# Mutating a minibinder against a Nisaea STAS domain protein

The target, a STAS domain-containing protein from Nisaea: MTIIVQSSNTDHDISICGAFDAALAFEAKSAFQLVIDAGGNVRLDMSKTDFIDSSGIGAIVFLYKRLVMQSRTLELHGVNGQPRDLIAMLRLDRAIPTNPLAA

The starting binder, a 93-residue minibinder: MDLYELLQETLPEVLGVDEEDLFVIKAPAGVLMVYVELYDEDGNYKNRFFVLEPDEDGDYIKVKVFFGSSESVEKVIRNQPERVVEAIKELLQ

In silico complex, binder last:
Amino acid sequence: MTIIVQSSNTDHDISICGAFDAALAFEAKSAFQLVIDAGGNVRLDMSKTDFIDSSGIGAIVFLYKRLVMQSRTLELHGVNGQPRDLIAMLRLDRAIPTNPLAA
Amino acid sequence: MDLYELLQETLPEVLGVDEEDLFVIKAPAGVLMVYVELYDEDGNYKNRFFVLEPDEDGDYIKVKVFFGSSESVEKVIRNQPERVVEAIKELLQ
Repeated sequence: MTIIVQSSNTDHDISICGAFDAALAFEAKSAFQLVIDAGGNVRLDMSKTDFIDSSGIGAIVFLYKRLVMQSRTLELHGVNGQPRDLIAMLRLDRAIPTNPLAA
Repeated sequence: MDLYELLQETLPEVLGVDEEDLFVIKAPAGVLMVYVELYDEDGNYKNRFFVLEPDEDGDYIKVKVFFGSSESVEKVIRNQPERVVEAIKELLQ
């Protein structure tokens, strides 16, 4: 269960590995706050995220709200399985670019 | 004032929550989502996620609430701001 932050040219790649539940969401909010404070756009890599619940959704919304308020972007990448189903059910993929095509 | 701005401005007071515990998300085709952070009777963190989807004609709007990752409850009402606010209050209770 891991959160990995990699920053390059002021942008950030954040990887969420495992179950994005209450325990990981609590840890993720701290990492997200550091990225929020640093500036730049954010890509959230969920390719290794096999589960998400309401706590994980809340952490994503927490990040999205703060980035949008600063005219910064959030993208969700590699979303699959149960997380993709929940994100689509909640219509979050209509607001947050989810699995955008590579240019 | 559109529905997005009205919900952002009025829902915190109407629902009795802090502005930081509520977030309205705008999506294409008139879709709105409302995220609300709450606590249950035991003091444990919980949240509610609402999806507001207008029908094809825009005369009616579906207000749907989700509980965690489980079942949802919905209402279909006239697409009027005051009725949407009332539906959110009712579904939150």

The site is mostly helical. It offers the target's hydrophobic I57, V61, Y64, L90 and L92, along with polar S54 and basic K29, K65, R91 and R94. The binder meets it with four strands. All structures and effects described here are computed, not measured.

Each mutant is built on and compared with the reference, the best design so far. Mutations are always in the binder, and target residues are labelled as such.

Mutant 1. P28T/K64R on the binder: predicted binding goes up relative to the starting design. K64, on strand 4, has no steady contact, whereas R64 lies against target M89 and hydrogen-bonds to its backbone, despite the like charge of target R91 nearby. On strand 1, T28 only grazes target R94, where P28 packed. Arginine's longer reach may explain the gain, though neither change is tested alone. Both are kept.

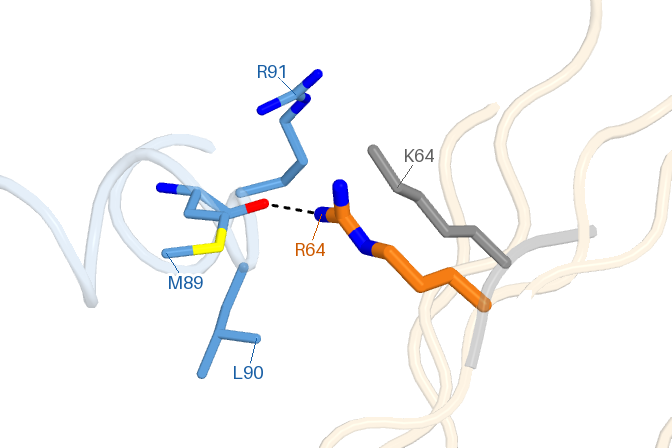
K64R near target M89, L90 and R91, with the old side chain gray, the new one orange and target residues blue. Each close-up shows one of several predicted models, with close polar atoms joined by dashes; some don't hold up in repeat predictions, and the text doesn't count them.

Mutant 2. A27G/L92I leaves the binder's predicted hold tighter than the reference's. Losing its methyl group, strand 1 position 27 goes from packing on target R94 and A95 to brushing them. Binder position 92, in helix 2, has no steady contact either way. The contacts do not explain the gain. Both mutations carry forward.

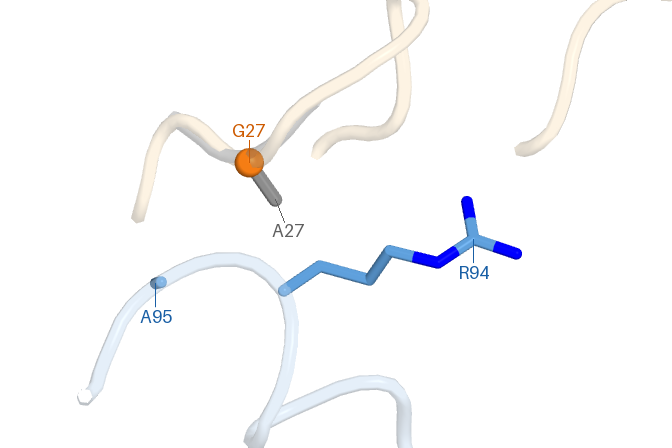
A27G beside target R94 and A95.

Mutant 3. E20L/K26E is likely to bind far worse than the reference. Loop residue 20 loses a glancing contact with target K65, and strand 1 residue 26 skims target A95 before and after. Elsewhere, F23 leaves target Y64 and R64 loses its hydrogen bond to target M89, so the damage may be indirect. The reference stands.

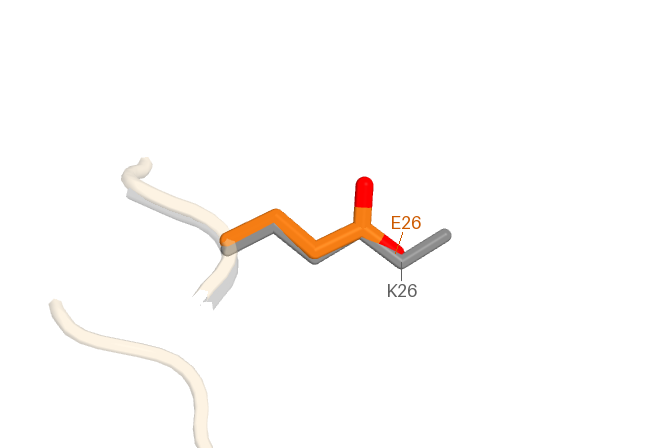
K26E, with no target residue close enough to draw.

Mutant 4. The Y35S/S69N mutant looks, in the prediction, like a large step backward. On strand 2, Y35 covers target G58 and V61, but serine reaches only V61. Loop residue 69 comes off target D53. A small polar side chain probably covers this nonpolar patch poorly, and new backbone hydrogen bonds to target K65 do not compensate. Neither mutation is kept.

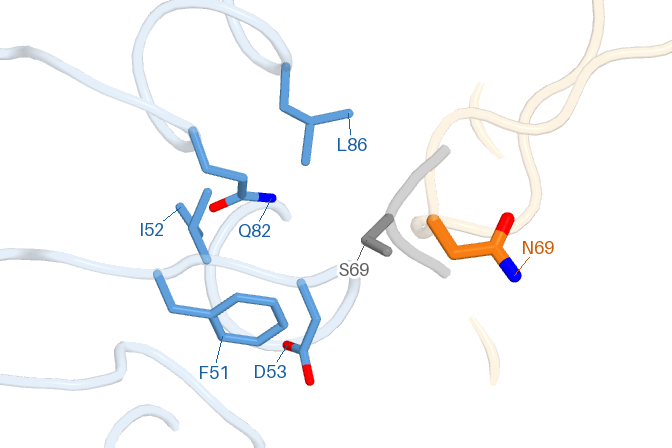
S69N near target F51, D53 and L86.

Mutant 5. L22M/E53G sends predicted binding sharply down. Strand 1 position 22 hardly meets target K65 with either side chain. E53, on strand 3, packs on target R91 and forms a salt bridge with it, and glycine can do neither. That lost charge pair is the likelier cause, although F23 and R64 also lose contacts. The pair is dropped.

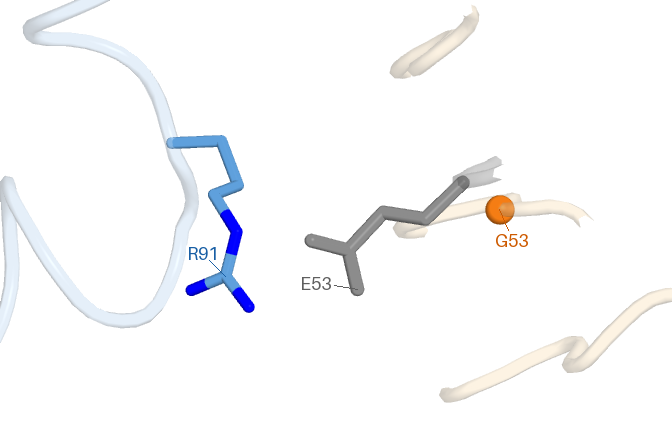
E53G beside target R91.

Mutant 6. I25V leaves the modelled hold much looser. The shorter strand 1 side chain rests on target Y64 instead of V61, while E53 stops packing on target R91 and R64 loses its hydrogen bond to target M89. This single change costs just one carbon, which suggests that I25 helps seat the whole sheet. Isoleucine stays.

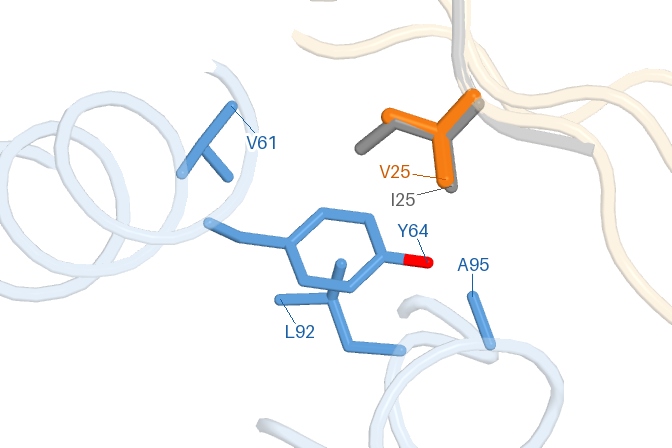
I25V among target V61, Y64, L92 and A95.

Mutant 7. F49Y/V51F is expected to bind far worse than the reference. On strand 3, F49 sits on target I57, L90 and L92, and V51 on target L90 and R91. The mutant has no reliable placement, so its contacts are unknown. A hydroxyl in a greasy patch, an extra ring beside it, or both could be responsible. Both are discarded.

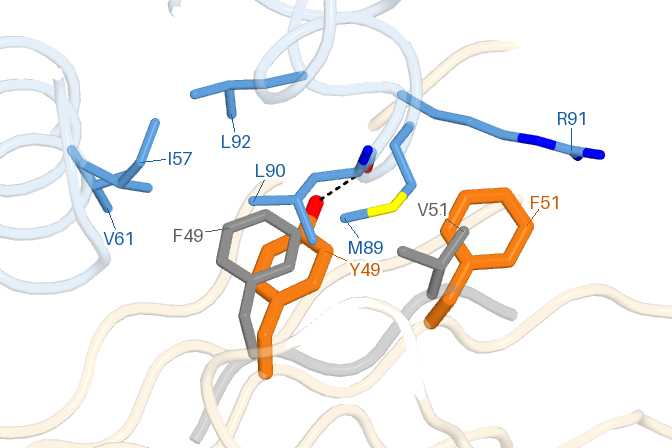
F49Y/V51F with target I57, L90, R91 and L92.

Mutant 8. The L22M/A29G mutant looks like an improvement in the prediction. The backbones of M22 and E19 now hydrogen-bond to target K65, and that of G68 to target S54. Loop position 29 still only brushes target R94, though glycine's flexibility may help the binder settle. Seeing L22M here also strengthens the case against E53G in mutant 5. This becomes the reference.

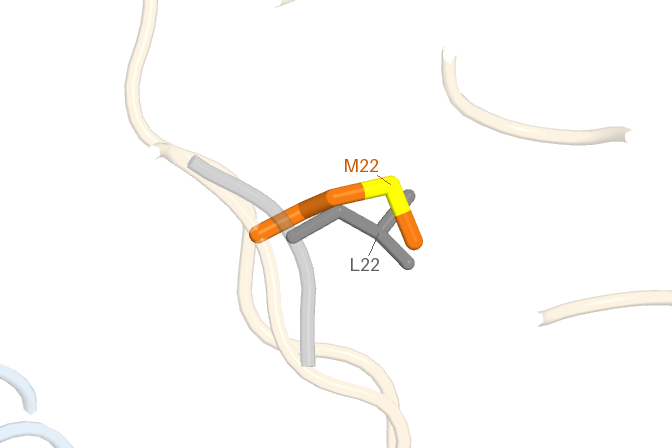
L22M, with no target residue within drawing range.

Mutant 9. G27F/E53Y brings predicted binding far below the reference. No trustworthy bound arrangement emerges. In the reference, G27 lies lightly against target R94 and A95, where a ring may not fit, and E53 offers target R91 a negative charge that tyrosine lacks. Neither change survives.

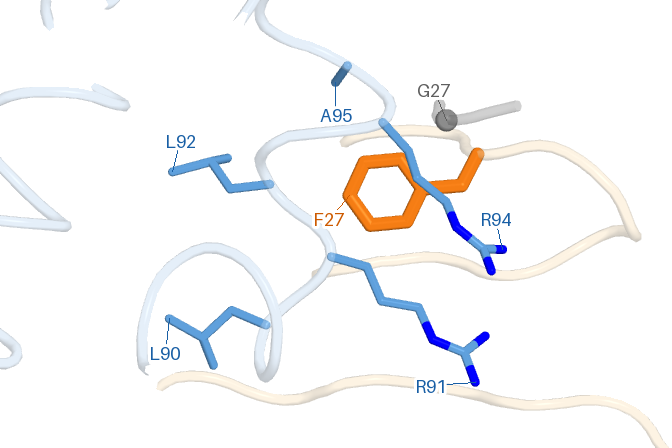
G27F near target R91, R94 and A95.

Mutant 10. Y35L/E37D/V51A tightens the predicted hold. L35 keeps contact with target V61, and unlike the earlier serine it is hydrophobic. The shorter D37, also on strand 2, gives up the salt bridge to target K29, and A51 only grazes target L90 and R91. N47 now bonds to the backbone of target S54, while the E19 and M22 bonds to target K65 vanish. These mostly reduced contacts do not account for the gain. All three are kept.

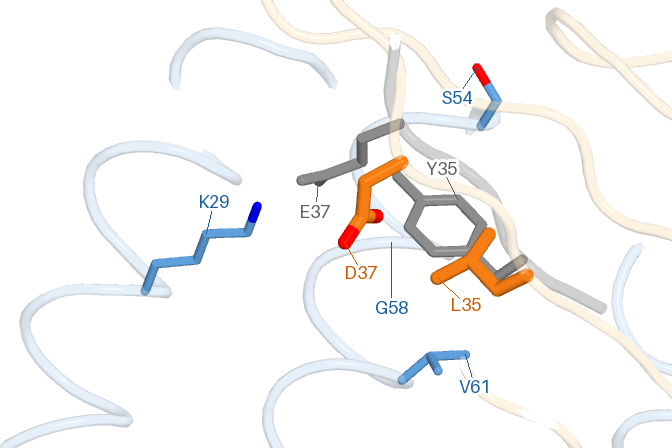
Y35L/E37D with target K29, S54, G58 and V61.

Mutant 11. V31I/N47H is likely to bind much more weakly. On strand 2, I31 reaches target R94 as well as R91, and a backbone hydrogen bond from T28 to target R94 disappears. On strand 3, H47 still touches target S54 but lacks asparagine's hydrogen bond to its backbone. Either lost bond could matter. The reference is unchanged.

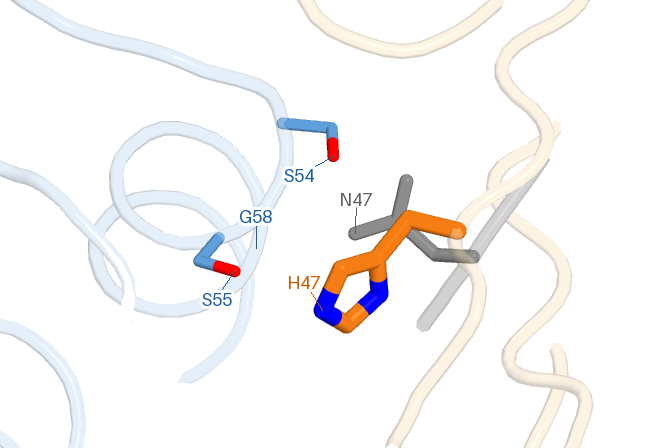
N47H near target S54, S55 and G58.

Mutant 12. The V31I/M33T mutant looks like a big step backward in the model. I31 again extends to target R94. On strand 2, M33 lies across target R91 and L92, whereas T33 keeps L92 and hydrogen-bonds to the target L90 backbone. F49 slips from target L92 toward V61. The new bond may be a poor trade for methionine's packing, but I31, shared with mutant 11, is also suspect. Neither is kept.

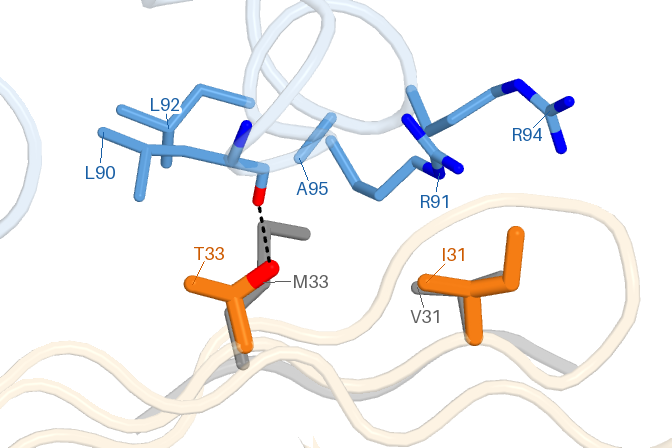
M33T/V31I with target L90, R91, L92 and R94.

Mutant 13. L15T raises predicted binding. This helix 1 position has no steady target contact before or after, so the effect is presumably relayed through the fold. A51 settles on target L90 and R64 on target M89, F66 trades target M89 for S54, and S69 leaves target F51 and D53. T15 joins the reference.

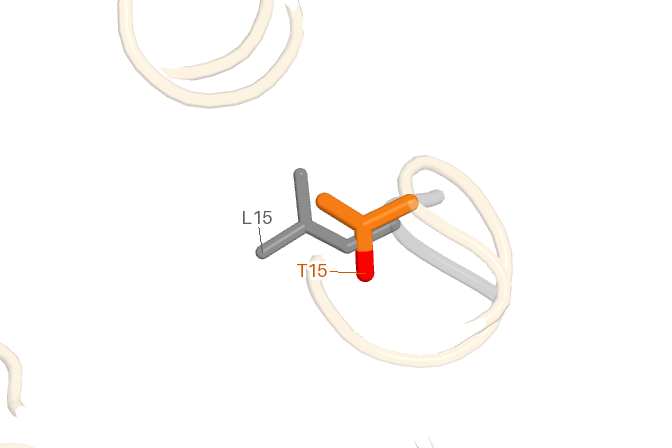
L15T, with no target residue near enough to show.

Mutant 14. G27R/E53L leaves the predicted hold far looser, with no dependable bound structure. Arginine replaces a glycine next to target R94, plausibly adding both crowding and repulsion, while leucine cannot form the salt bridge to target R91. As in mutant 9, the two effects cannot be separated. The pair is set aside.

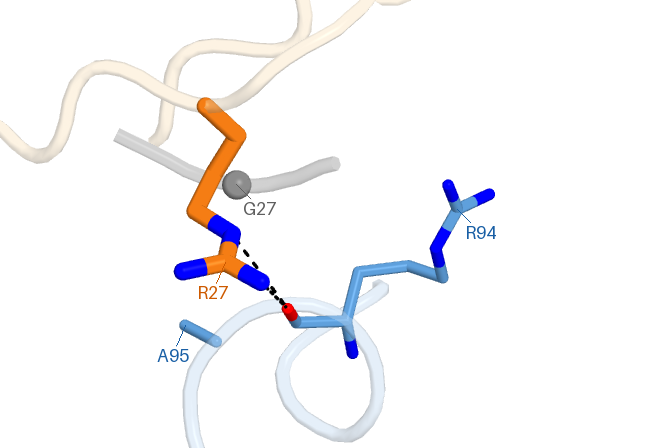
G27R beside target R94 and A95.

Mutant 15. I25Y/F49V/F66Y is expected to bind much worse, and the binder shifts position. Y25 abandons target V61 and Y64 for R91, L92 and A95, hydrogen-bonding to the target L90 backbone. V49 retains only target L90 of phenylalanine's three partners. On strand 4, residue 66 moves from target S54, L86 and L90 to M89 and L90. T28 also loses its backbone bonds to target R94. The hydrophobic center seems to have lost its fit, and none of these is kept.

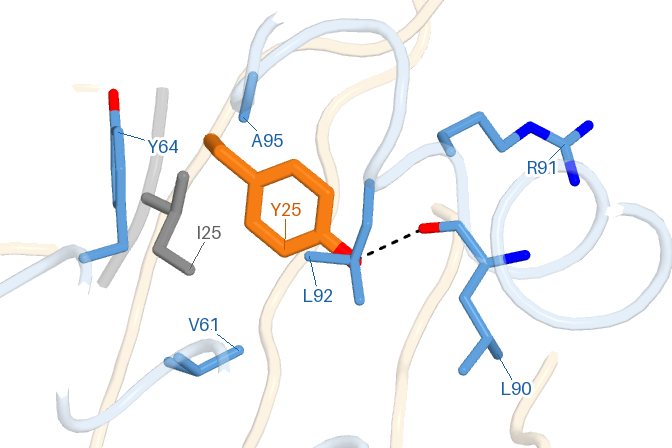
I25Y among target V61, Y64, L90, R91, L92 and A95.

Mutant 16. The G29A/F66A mutant looks like a large setback in the prediction. A66 keeps target L90 but cannot reach target S54 or L86, probably leaving a gap. Position 29 still just skims target R94, though neighboring T28 loses a backbone bond to it. The missing ring and the stiffer loop may both contribute. The reference stays.

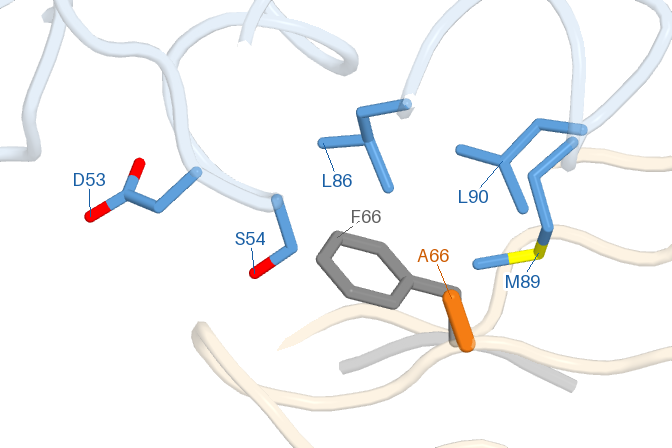
F66A near target S54, L86, M89 and L90.

Mutant 17. G29L/R64L drives predicted binding far down, and the binder cannot be placed with confidence. Leucine adds bulk to the loop beside target R94 and replaces the long arginine resting on target M89. Either change might unseat the binder, so the cause stays open. Both are dropped.

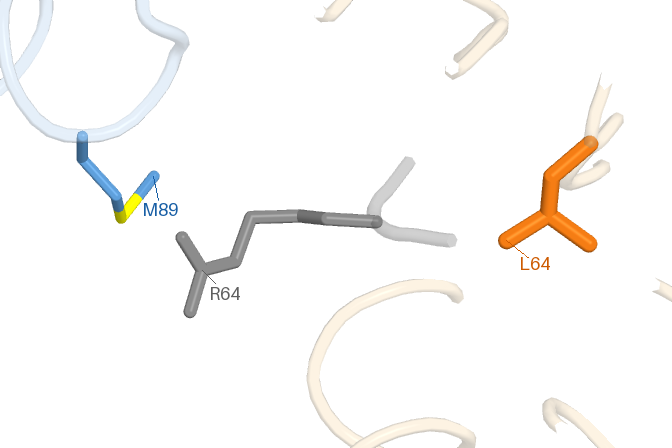
R64L, laid onto the earlier design's pose, beside target M89.

Mutant 18. G68N loosens the modelled hold. Loop residue G68 hydrogen-bonds through its backbone to target S54, including a backbone-to-backbone bond, but N68 hardly reaches that residue. A51 also comes off target L90. Glycine probably permits a close approach or a backbone shape that asparagine does not, and it is retained.

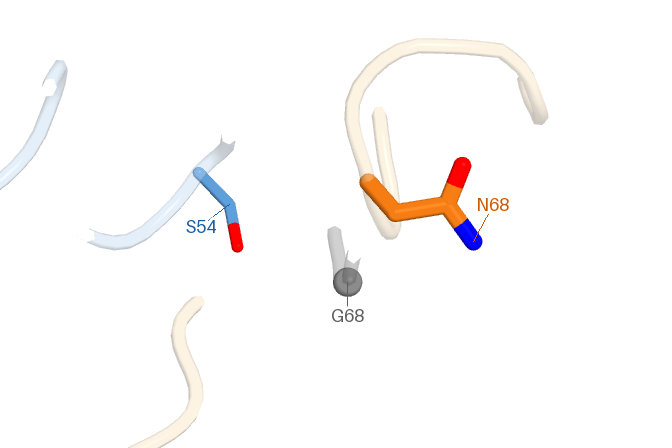
G68N beside target S54.

Mutant 19. F23L/E53R/G68N is likely to bind far worse, and gives no credible bound arrangement. It removes the strand 1 ring that spans target V61, Y64 and K65, puts a positive charge where E53 pairs with target R91, and repeats G68N. The drop exceeds that for G68N alone, implicating at least one of the other two. The reference stands.

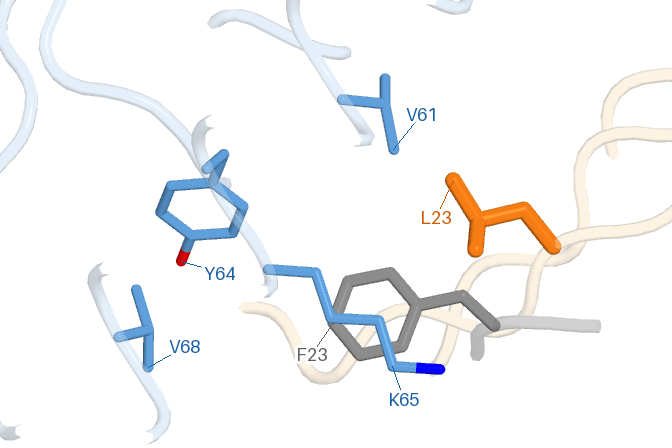
F23L near target V61, Y64, K65 and V68.

The best design is mutant 13, carrying L15T/L22M/A27G/P28T/A29G/Y35L/E37D/V51A/K64R/L92I. It is predicted to bind far better than the start, with a confidently modelled interface.

Its sequence: MDLYELLQETLPEVTGVDEEDMFVIKGTGGVLMVLVDLYDEDGNYKNRFFALEPDEDGDYIKVRVFFGSSESVEKVIRNQPERVVEAIKELIQ

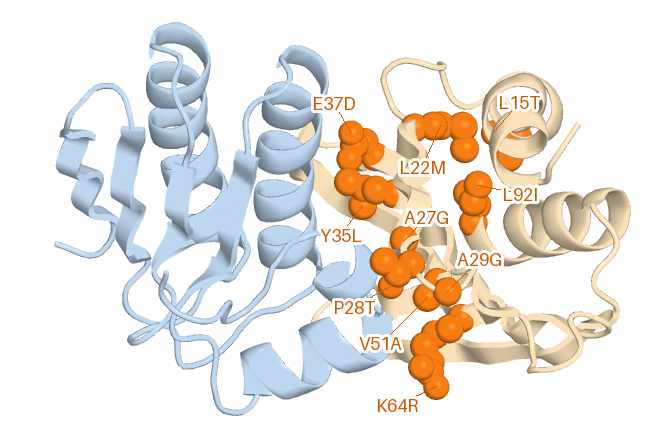
The final complex, with the target pale blue, the binder pale orange and side chains that differ from the start as orange spheres.

For this target, the predictions favor a sheet with a well-fitted hydrophobic center. Binder F23, I25 and L35 cover target V61 and its neighbors, F49 covers target I57, L90 and L92, and F66 reaches target L86 and L90. V31 and M33 lie along target R91, with a small A51 against target L90. Size appears to matter closely, since even valine is a poor substitute at 25.

Around that center, the predictions favor a few well-placed polar contacts: acidic E53 opposite target R91, N47 and the G68 backbone at target S54, and the T28 backbone at target R94. A long R64 rests on target M89, and glycines at 27 and 29 seem to suit the edge by target R94. The salt bridge to target K29 appears dispensable.

The predictions disfavor removing the acid at 53, adding bulk at 27, 29 or 31, shrinking the aromatic residues at 23, 49 or 66, placing serine at 35, and giving 68 a side chain. Of these positions, only 68 is tested alone, so the other warnings are inferences from combined mutations.